Designing a minibinder for a Pseudomonas DUF1652 protein

The target is a DUF1652 domain-containing protein from Pseudomonas.

Target sequence: MSALQLRKALESAFRPLSCDCTLSADGTLTIKLYEPCSGRVDLLVTAVRGDILASSSALSSLIEELSFEIDACRRSFSQIGRR

Starting binder sequence: SVKALLLRFVDELEKAPPSEVRAIFERFVKEHPDVLEKGVLITIKPFGRGGSLAISVMTPENVDEENN

Co-folded model of the target and the binder:
Amino acid sequence: MSALQLRKALESAFRPLSCDCTLSADGTLTIKLYEPCSGRVDLLVTAVRGDILASSSALSSLIEELSFEIDACRRSFSQIGRR
Amino acid sequence: SVKALLLRFVDELEKAPPSEVRAIFERFVKEHPDVLEKGVLITIKPFGRGGSLAISVMTPENVDEENN
């Protein structure tokens, strides 16, 4: 599957966030999940191996890992913001 | 502006190898200590097993008031 298809799958999974997926010359991906109105970046993941594009199970695992990290960061940020 | 500084920070991280990410973060904090005082949260964690890093930059909603 293509980087465009990956971007669309991630945007569907993480609505209302937008996703940029950049393929580097060395075959690795940089994935950025950001808020479209403010441009705020919620998660940037660097040097992801492009072989995730070859398997639907690899994509599902990626989505689960990203979701876990975003939720963890939002919980931490919410606790700080209460102060 | 805090948003502009954070966008440049993120852009720099997108281009850097994972080995340089910590140094870039430390330089940013040294050059802009006031950004963290505005409630910005930056986290850097290993992602998976292949040397990928997950970076989060969370900003409060009051950052949108910079135009005033």

All structures and outcomes here are computed predictions, so experiments might show different effects on binding.

1. What happens when we mutate binder leucine 41 to valine and serine 56 to asparagine? Prediction: the ranking hardly moves, and the starting sequence remains the working design. Leu41 rests against target Ser76, Phe77 and Ile80, while the shorter valine reaches only Phe77. Asn56 still touches target Cys73 but loses serine's hydrogen bond to the target's Asp42 backbone. These losses appear tolerable.

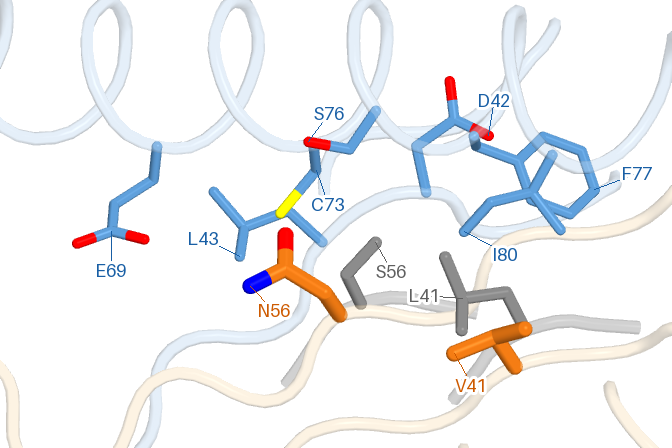
Leucine 41 to valine and serine 56 to asparagine (old side chains gray, new orange), with target Asp42, Cys73 and Phe77 in blue. Dashes in these pictures mark polar contacts in a single prediction; the text goes by what most predictions agree on, which may be fewer bonds.

2. How about binder glycine 39 to serine and leucine 53 to histidine? Prediction: the pair ranks about the same and is not kept. Position 53, in the binder's second strand, bonds backbone to backbone with target Thr46 either way, which probably explains why histidine is accepted.

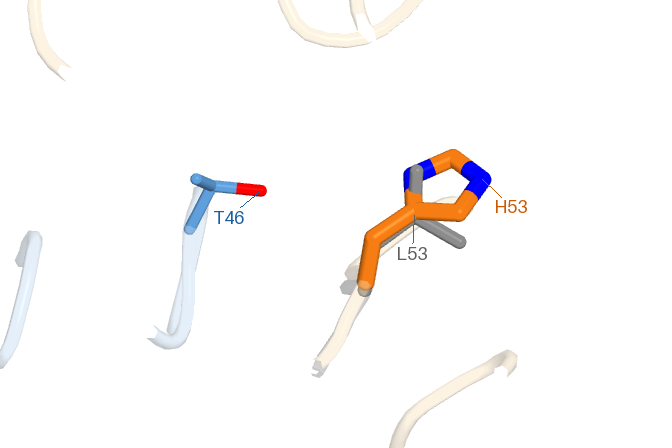
Leucine 53 to histidine, beside target Thr46.

3. What follows from changing binder serine 56 to proline and aspartate 64 to glycine? Prediction: the variant ranks far worse and is discarded. It cannot be placed reliably on the target. Ser56 contacts target Asp42 and Cys73, whereas Asp64 has no lasting partner there. Proline lacks a backbone NH and often disrupts strands, making it the likelier cause.

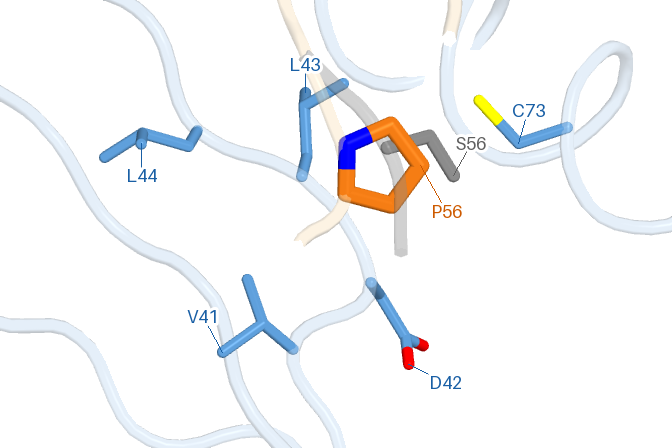
Serine 56 to proline, with target Val41 through Leu44 and Cys73.

4. Does it matter if we mutate binder isoleucine 55 to threonine and proline 60 to arginine? Prediction: the ranking holds level, and the working design stands. Thr55 keeps the backbone bond to target Leu44 but gives up packing against it. Where Pro60 leans on target Phe77, arginine only grazes that ring and target Arg40. Threonine shares isoleucine's strand-friendly branch at the beta carbon, which may be enough.

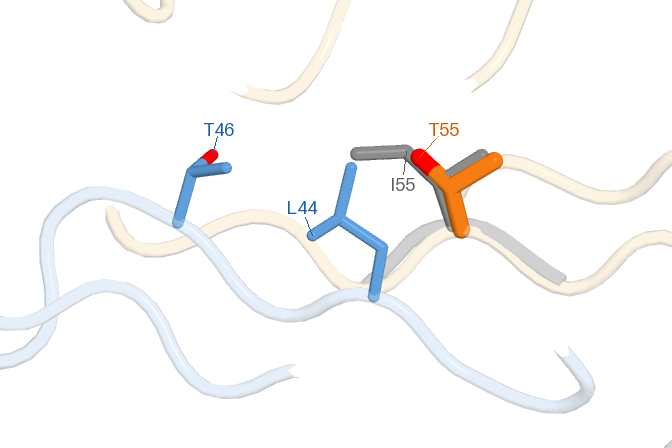
Isoleucine 55 to threonine, near target Leu44 and Thr46.

5. What would you expect from binder lysine 3 to arginine and threonine 59 to leucine? Prediction: there is no real change in rank, so neither is adopted. Arg3, like lysine, hydrogen-bonds to the backbone of target Ser38. Leu59 retains the backbone bond to target Arg40 and adds packing there, perhaps offset by binder Pro60 losing contact with target Phe77.

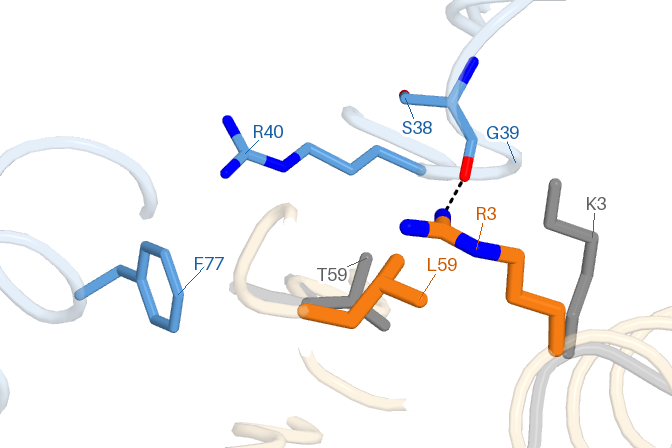
Threonine 59 to leucine and lysine 3 to arginine, with target Ser38, Arg40 and Phe77.

6. How does the binder respond to leucine 13 to aspartate and serine 52 to leucine? Prediction: it ranks worse, and both mutations are dropped. Ser52 hydrogen-bonds to the backbone of target Thr46 and Ala47; leucine, having no hydroxyl, bonds only to Thr46, through its own backbone. Asp13 loses leucine's light touch on target Leu44 and Thr46. The binder also shifts, breaking the salt bridge between its Glu14 and target Lys32. Either mutation could be responsible.

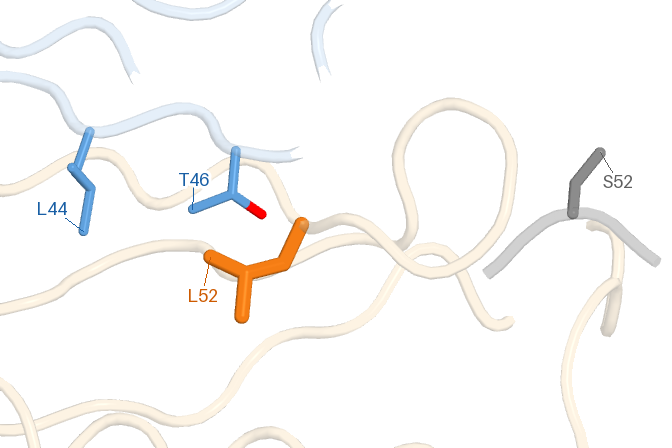
Serine 52 to leucine near target Leu44 and Thr46, with the old binder overlaid on the new pose.

7. What do binder lysine 3 to leucine and phenylalanine 47 to tyrosine do? Prediction: the variant ranks about level and is set aside. Both rings sit against target Val45, Leu62, Glu65 and Leu66, a largely nonpolar patch that seems to suit either. Tyrosine gains a hydrogen bond to target Glu65 but loses packing on Glu69. Leu3 trades the bond to target Ser38 for contact with target Arg40.

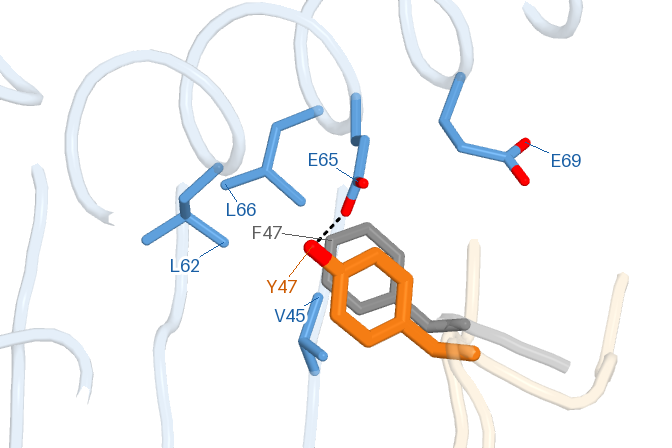
Phenylalanine 47 to tyrosine, among target Val45, Leu62, Glu65, Leu66 and Glu69.

8. What if we take binder isoleucine 55 to asparagine and proline 60 to isoleucine? Prediction: this ranks far worse and is rejected. No dependable pose emerges, so the fate of the contacts with target Leu44 and Phe77 is unknown. Polar threonine is tolerated at 55, so asparagine's weaker preference for strands may matter more than its polarity, though Ile60 could also contribute.

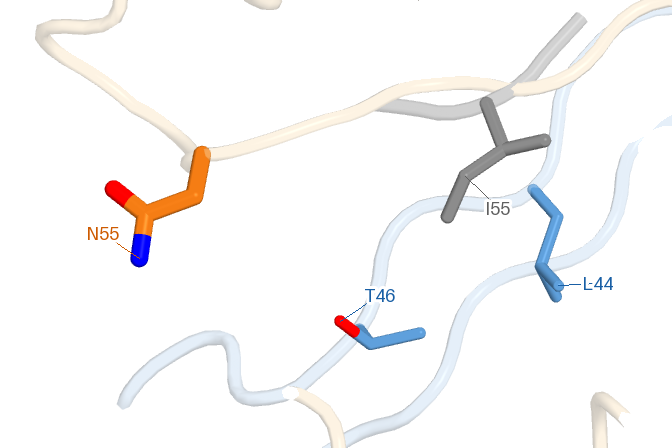
Isoleucine 55 to asparagine near target Leu44 and Thr46, with the variant overlaid on the earlier pose.

9. And binder isoleucine 55 to leucine, with threonine 59 to aspartate? Prediction: the pair is predicted to diminish binding and is not kept. Leu55 preserves both the backbone bond and the packing with target Leu44. Asp59 loses the backbone bond to target Arg40 and merely brushes it, despite their opposite charges. That lost bond is a plausible cause, as is losing the beta branch at 55.

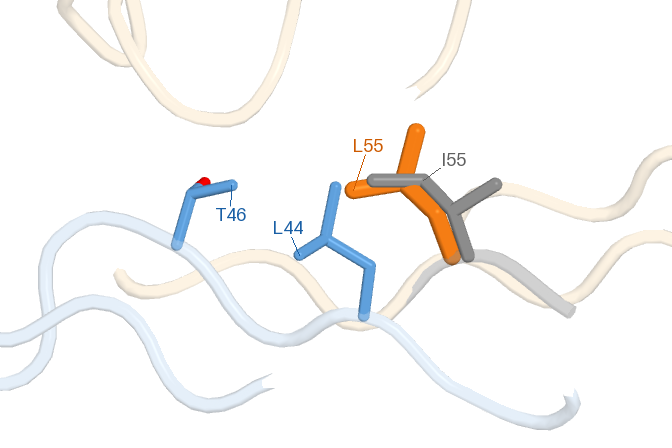
Isoleucine 55 to leucine, beside target Leu44 and Thr46.

10. How do binder leucine 7 to asparagine and threonine 59 to phenylalanine fare? Prediction: the variant ranks better and becomes the working design. Phe59 keeps the backbone bond to target Arg40 and lies against target Gly39 and Arg40, while position 7 only skims Gly39 before and after. A broad ring may cover this surface better than leucine does in trial 5, although its effect is not separated from that of Asn7.

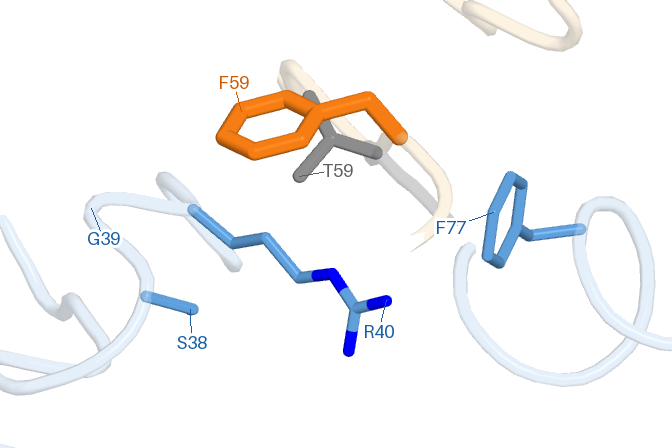
Threonine 59 to phenylalanine, with target Ser38, Gly39, Arg40 and Phe77.

11. What comes of binder aspartate 34 to glutamate and leucine 36 to glutamate? Prediction: together they are predicted to boost binding, and both are carried forward. Neither position, in the binder's third helix, steadily touches the target before or after. Elsewhere, binder Leu13 takes over from Ile55 in packing against target Leu44, and binder Val21 meets target Thr46. The helices may settle differently, but no direct contact explains the gain.

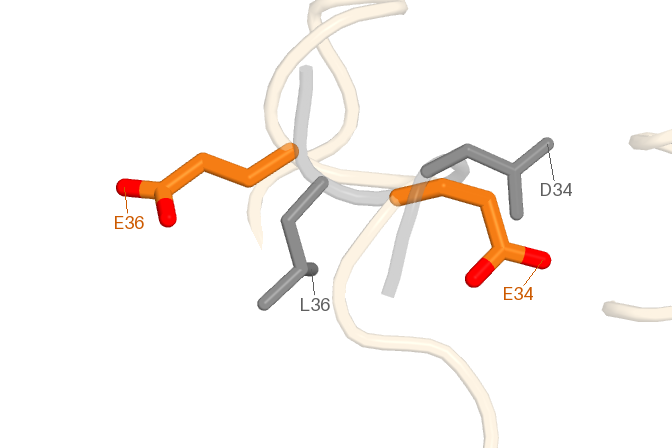
Aspartate 34 to glutamate and leucine 36 to glutamate, with no target residue near enough to draw.

12. Where do binder lysine 3 to arginine and lysine 30 to arginine leave us? Prediction: the rank is essentially unchanged, and both lysines stay. Lys3 now makes only glancing contact with target Ser38, and arginine restores a hydrogen bond to that backbone, apparently one of little value. Position 30 has no steady target partner with either residue.

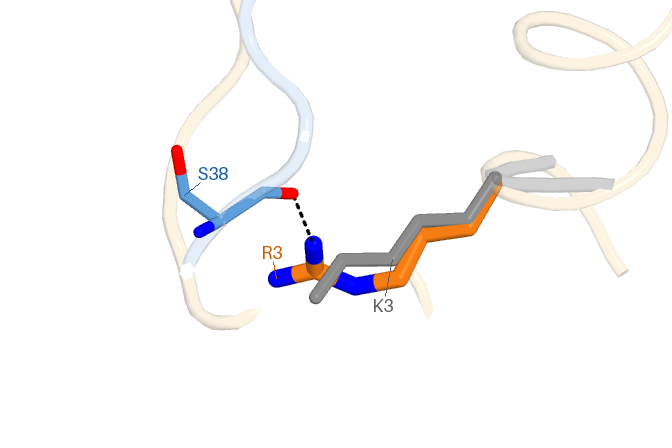
Lysine 3 to arginine, beside target Ser38.

13. What is the effect of binder proline 18 to methionine and proline 60 to tyrosine? Prediction: the result ranks worse, so the prolines remain. Met18 still touches target Ala47. Tyr60 keeps target Phe77 and adds packing and a hydrogen bond at target Gly81. These contacts do not explain the decline; the stiffness of one or both prolines may help hold the binder's shape.

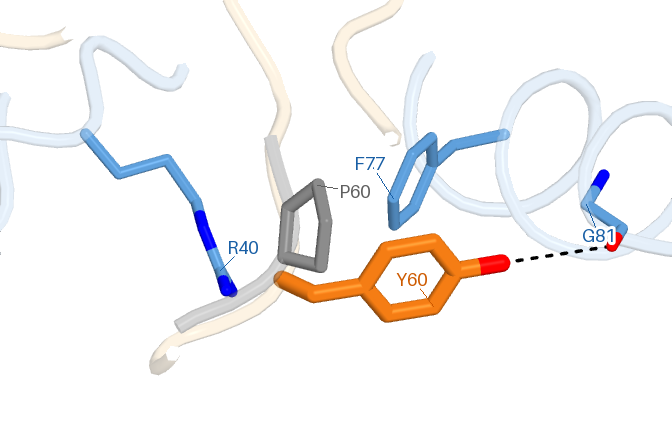
Proline 60 to tyrosine, with target Arg40, Phe77 and Gly81.

14. What about binder isoleucine 55 to methionine and valine 57 to leucine? Prediction: these mutations are predicted to diminish binding and are left behind. The backbone bonds to target Leu44 and Val41 survive, and Met55 adds packing on Leu44. However, binder Ser52 loses its bond to target Thr46, and binder Ala54 loses contact with target Leu43. Removing two beta-branched residues may unsettle the strand.

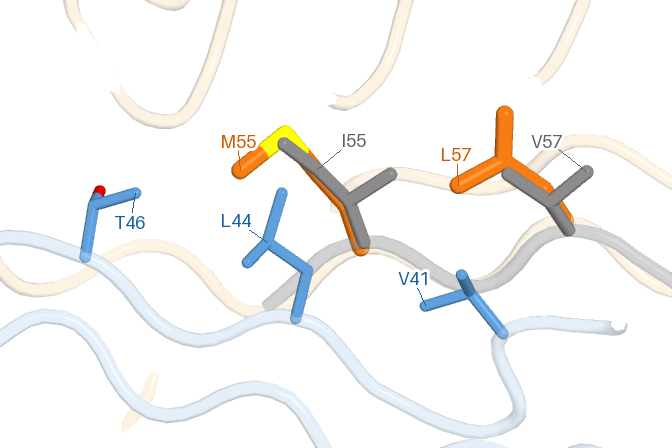
Isoleucine 55 to methionine and valine 57 to leucine, along target Val41, Leu44 and Thr46.

15. How would you rank binder serine 56 to histidine with methionine 58 to leucine? Prediction: it ranks worse than the working design, which stays. His56 spreads over target Leu43, Glu69 and Cys73 but lacks serine's bond to target Asp42. Leu58 keeps target Phe77 and exchanges target Arg40 for Cys73. Trial 1 loses the Asp42 bond without apparent cost, so histidine's bulk or the change at 58 is the likelier explanation.

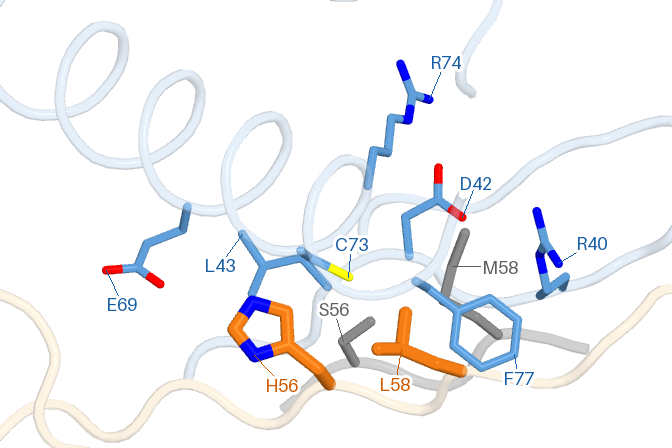
Serine 56 to histidine and methionine 58 to leucine, with target Arg40, Asp42, Leu43, Glu69, Cys73 and Phe77.

16. What results from binder serine 52 to phenylalanine and leucine 53 to asparagine? Prediction: the pair ranks worse and is dropped. Phe52 rests on target Ala47 but forfeits serine's hydrogen bonds to target Thr46 and Ala47, while Asn53 maintains the backbone pairing with Thr46. Alongside trial 6, this suggests that position 52 prefers a small hydroxyl side chain, though neither trial isolates it.

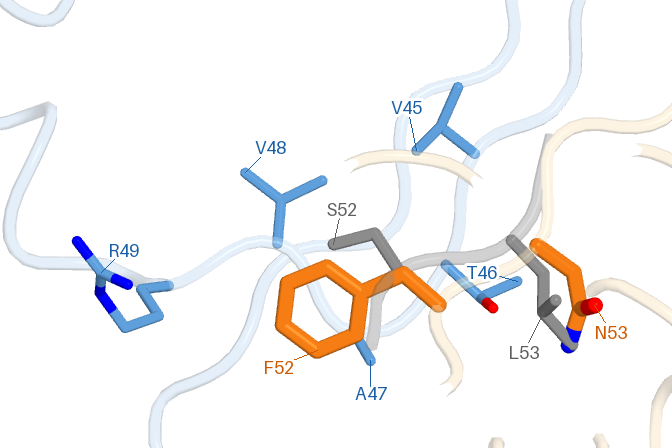
Serine 52 to phenylalanine and leucine 53 to asparagine, along target Val45 through Arg49.

17. What happens with binder leucine 13 to proline and leucine 53 to valine? Prediction: the variant ranks far worse and goes no further. Leu13 packs against target Leu44 and Leu53 pairs with target Thr46, but the variant gives no trustworthy pose for comparison. Proline probably disrupts the binder's first helix. Valine usually suits strands, though it cannot be ruled out.

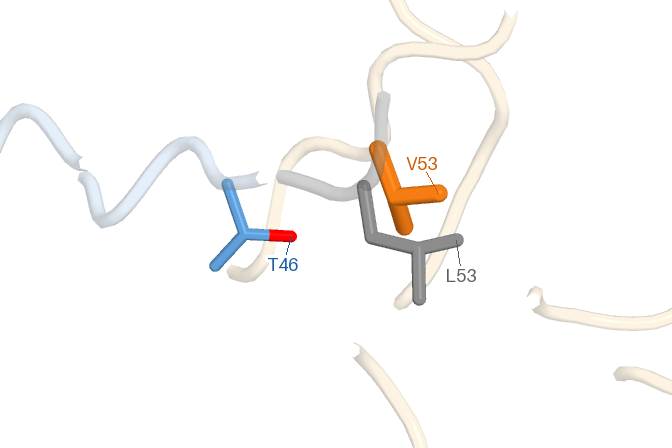
Leucine 53 to valine, beside target Thr46.

18. How do binder lysine 38 to arginine and isoleucine 42 to leucine compare? Prediction: the variant ranks better and takes over as the working design. Position 38 lies in the binder's third helix and position 42 in its first strand, and neither holds a steady target contact before or after. The contacts offer no explanation, so the benefit may come through the binder's own fold.

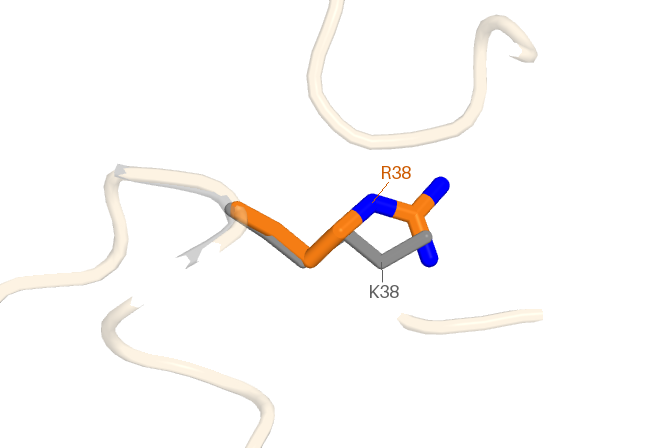
Lysine 38 to arginine, with no target residue near enough to draw.

The design from trial 18 is the best overall, ranking far better than the start, with a confidently predicted interface. It carries leucine 7 to asparagine, aspartate 34 to glutamate, leucine 36 to glutamate, lysine 38 to arginine, isoleucine 42 to leucine and threonine 59 to phenylalanine.

Final binder sequence: SVKALLNRFVDELEKAPPSEVRAIFERFVKEHPEVEERGVLLTIKPFGRGGSLAISVMFPENVDEENN

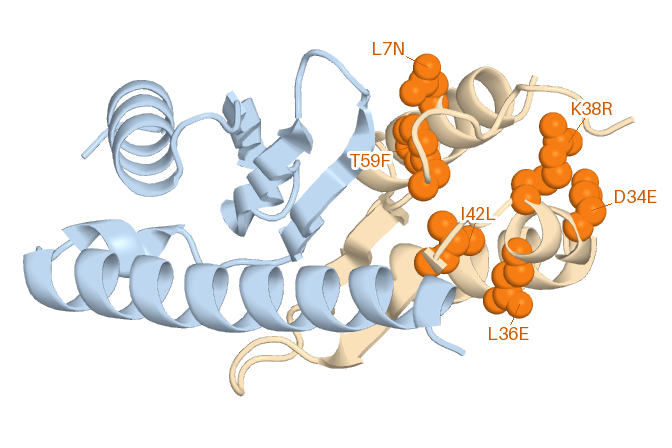
The final complex, with the target pale blue, the binder pale orange and the side chains that differ from the start as orange spheres.

So what does this target want from a binder? The predictions favor a strand that pairs with the target's own, with binder Leu53, Ile55 and Val57 bonding backbone to backbone with target Thr46, Leu44 and Val41. Along this stretch they lean toward serine at 52, beta-branched residues at 55 and 57, a small polar residue at 56, methionine at 58, and an aromatic ring at 59 against target Gly39 and Arg40.

Around the strand, the favored design places an aromatic residue at 47 on target Val45, Leu62 and Leu66, and sets binder Leu41, Met58 and Pro60 against target Phe77. Nonpolar binder Val10, Leu13 and Val21 cover target Val41, Leu44 and Thr46. Salt bridges join binder Glu14 to target Lys32 and binder Lys45 to target Glu69, although no trial mutates them.

The predictions argue most strongly against proline within the binder's pairing strand or first helix, and against asparagine at 55 combined with isoleucine at 60. They also disfavor bulky residues at 52 or 56, aspartate at 13 or 59, and replacing Pro18 and Pro60 together. Because the mutations come in pairs, each single-position preference is an inference. Added contacts do not reliably boost predicted binding, and positions that never steadily touch the target deserve attention too.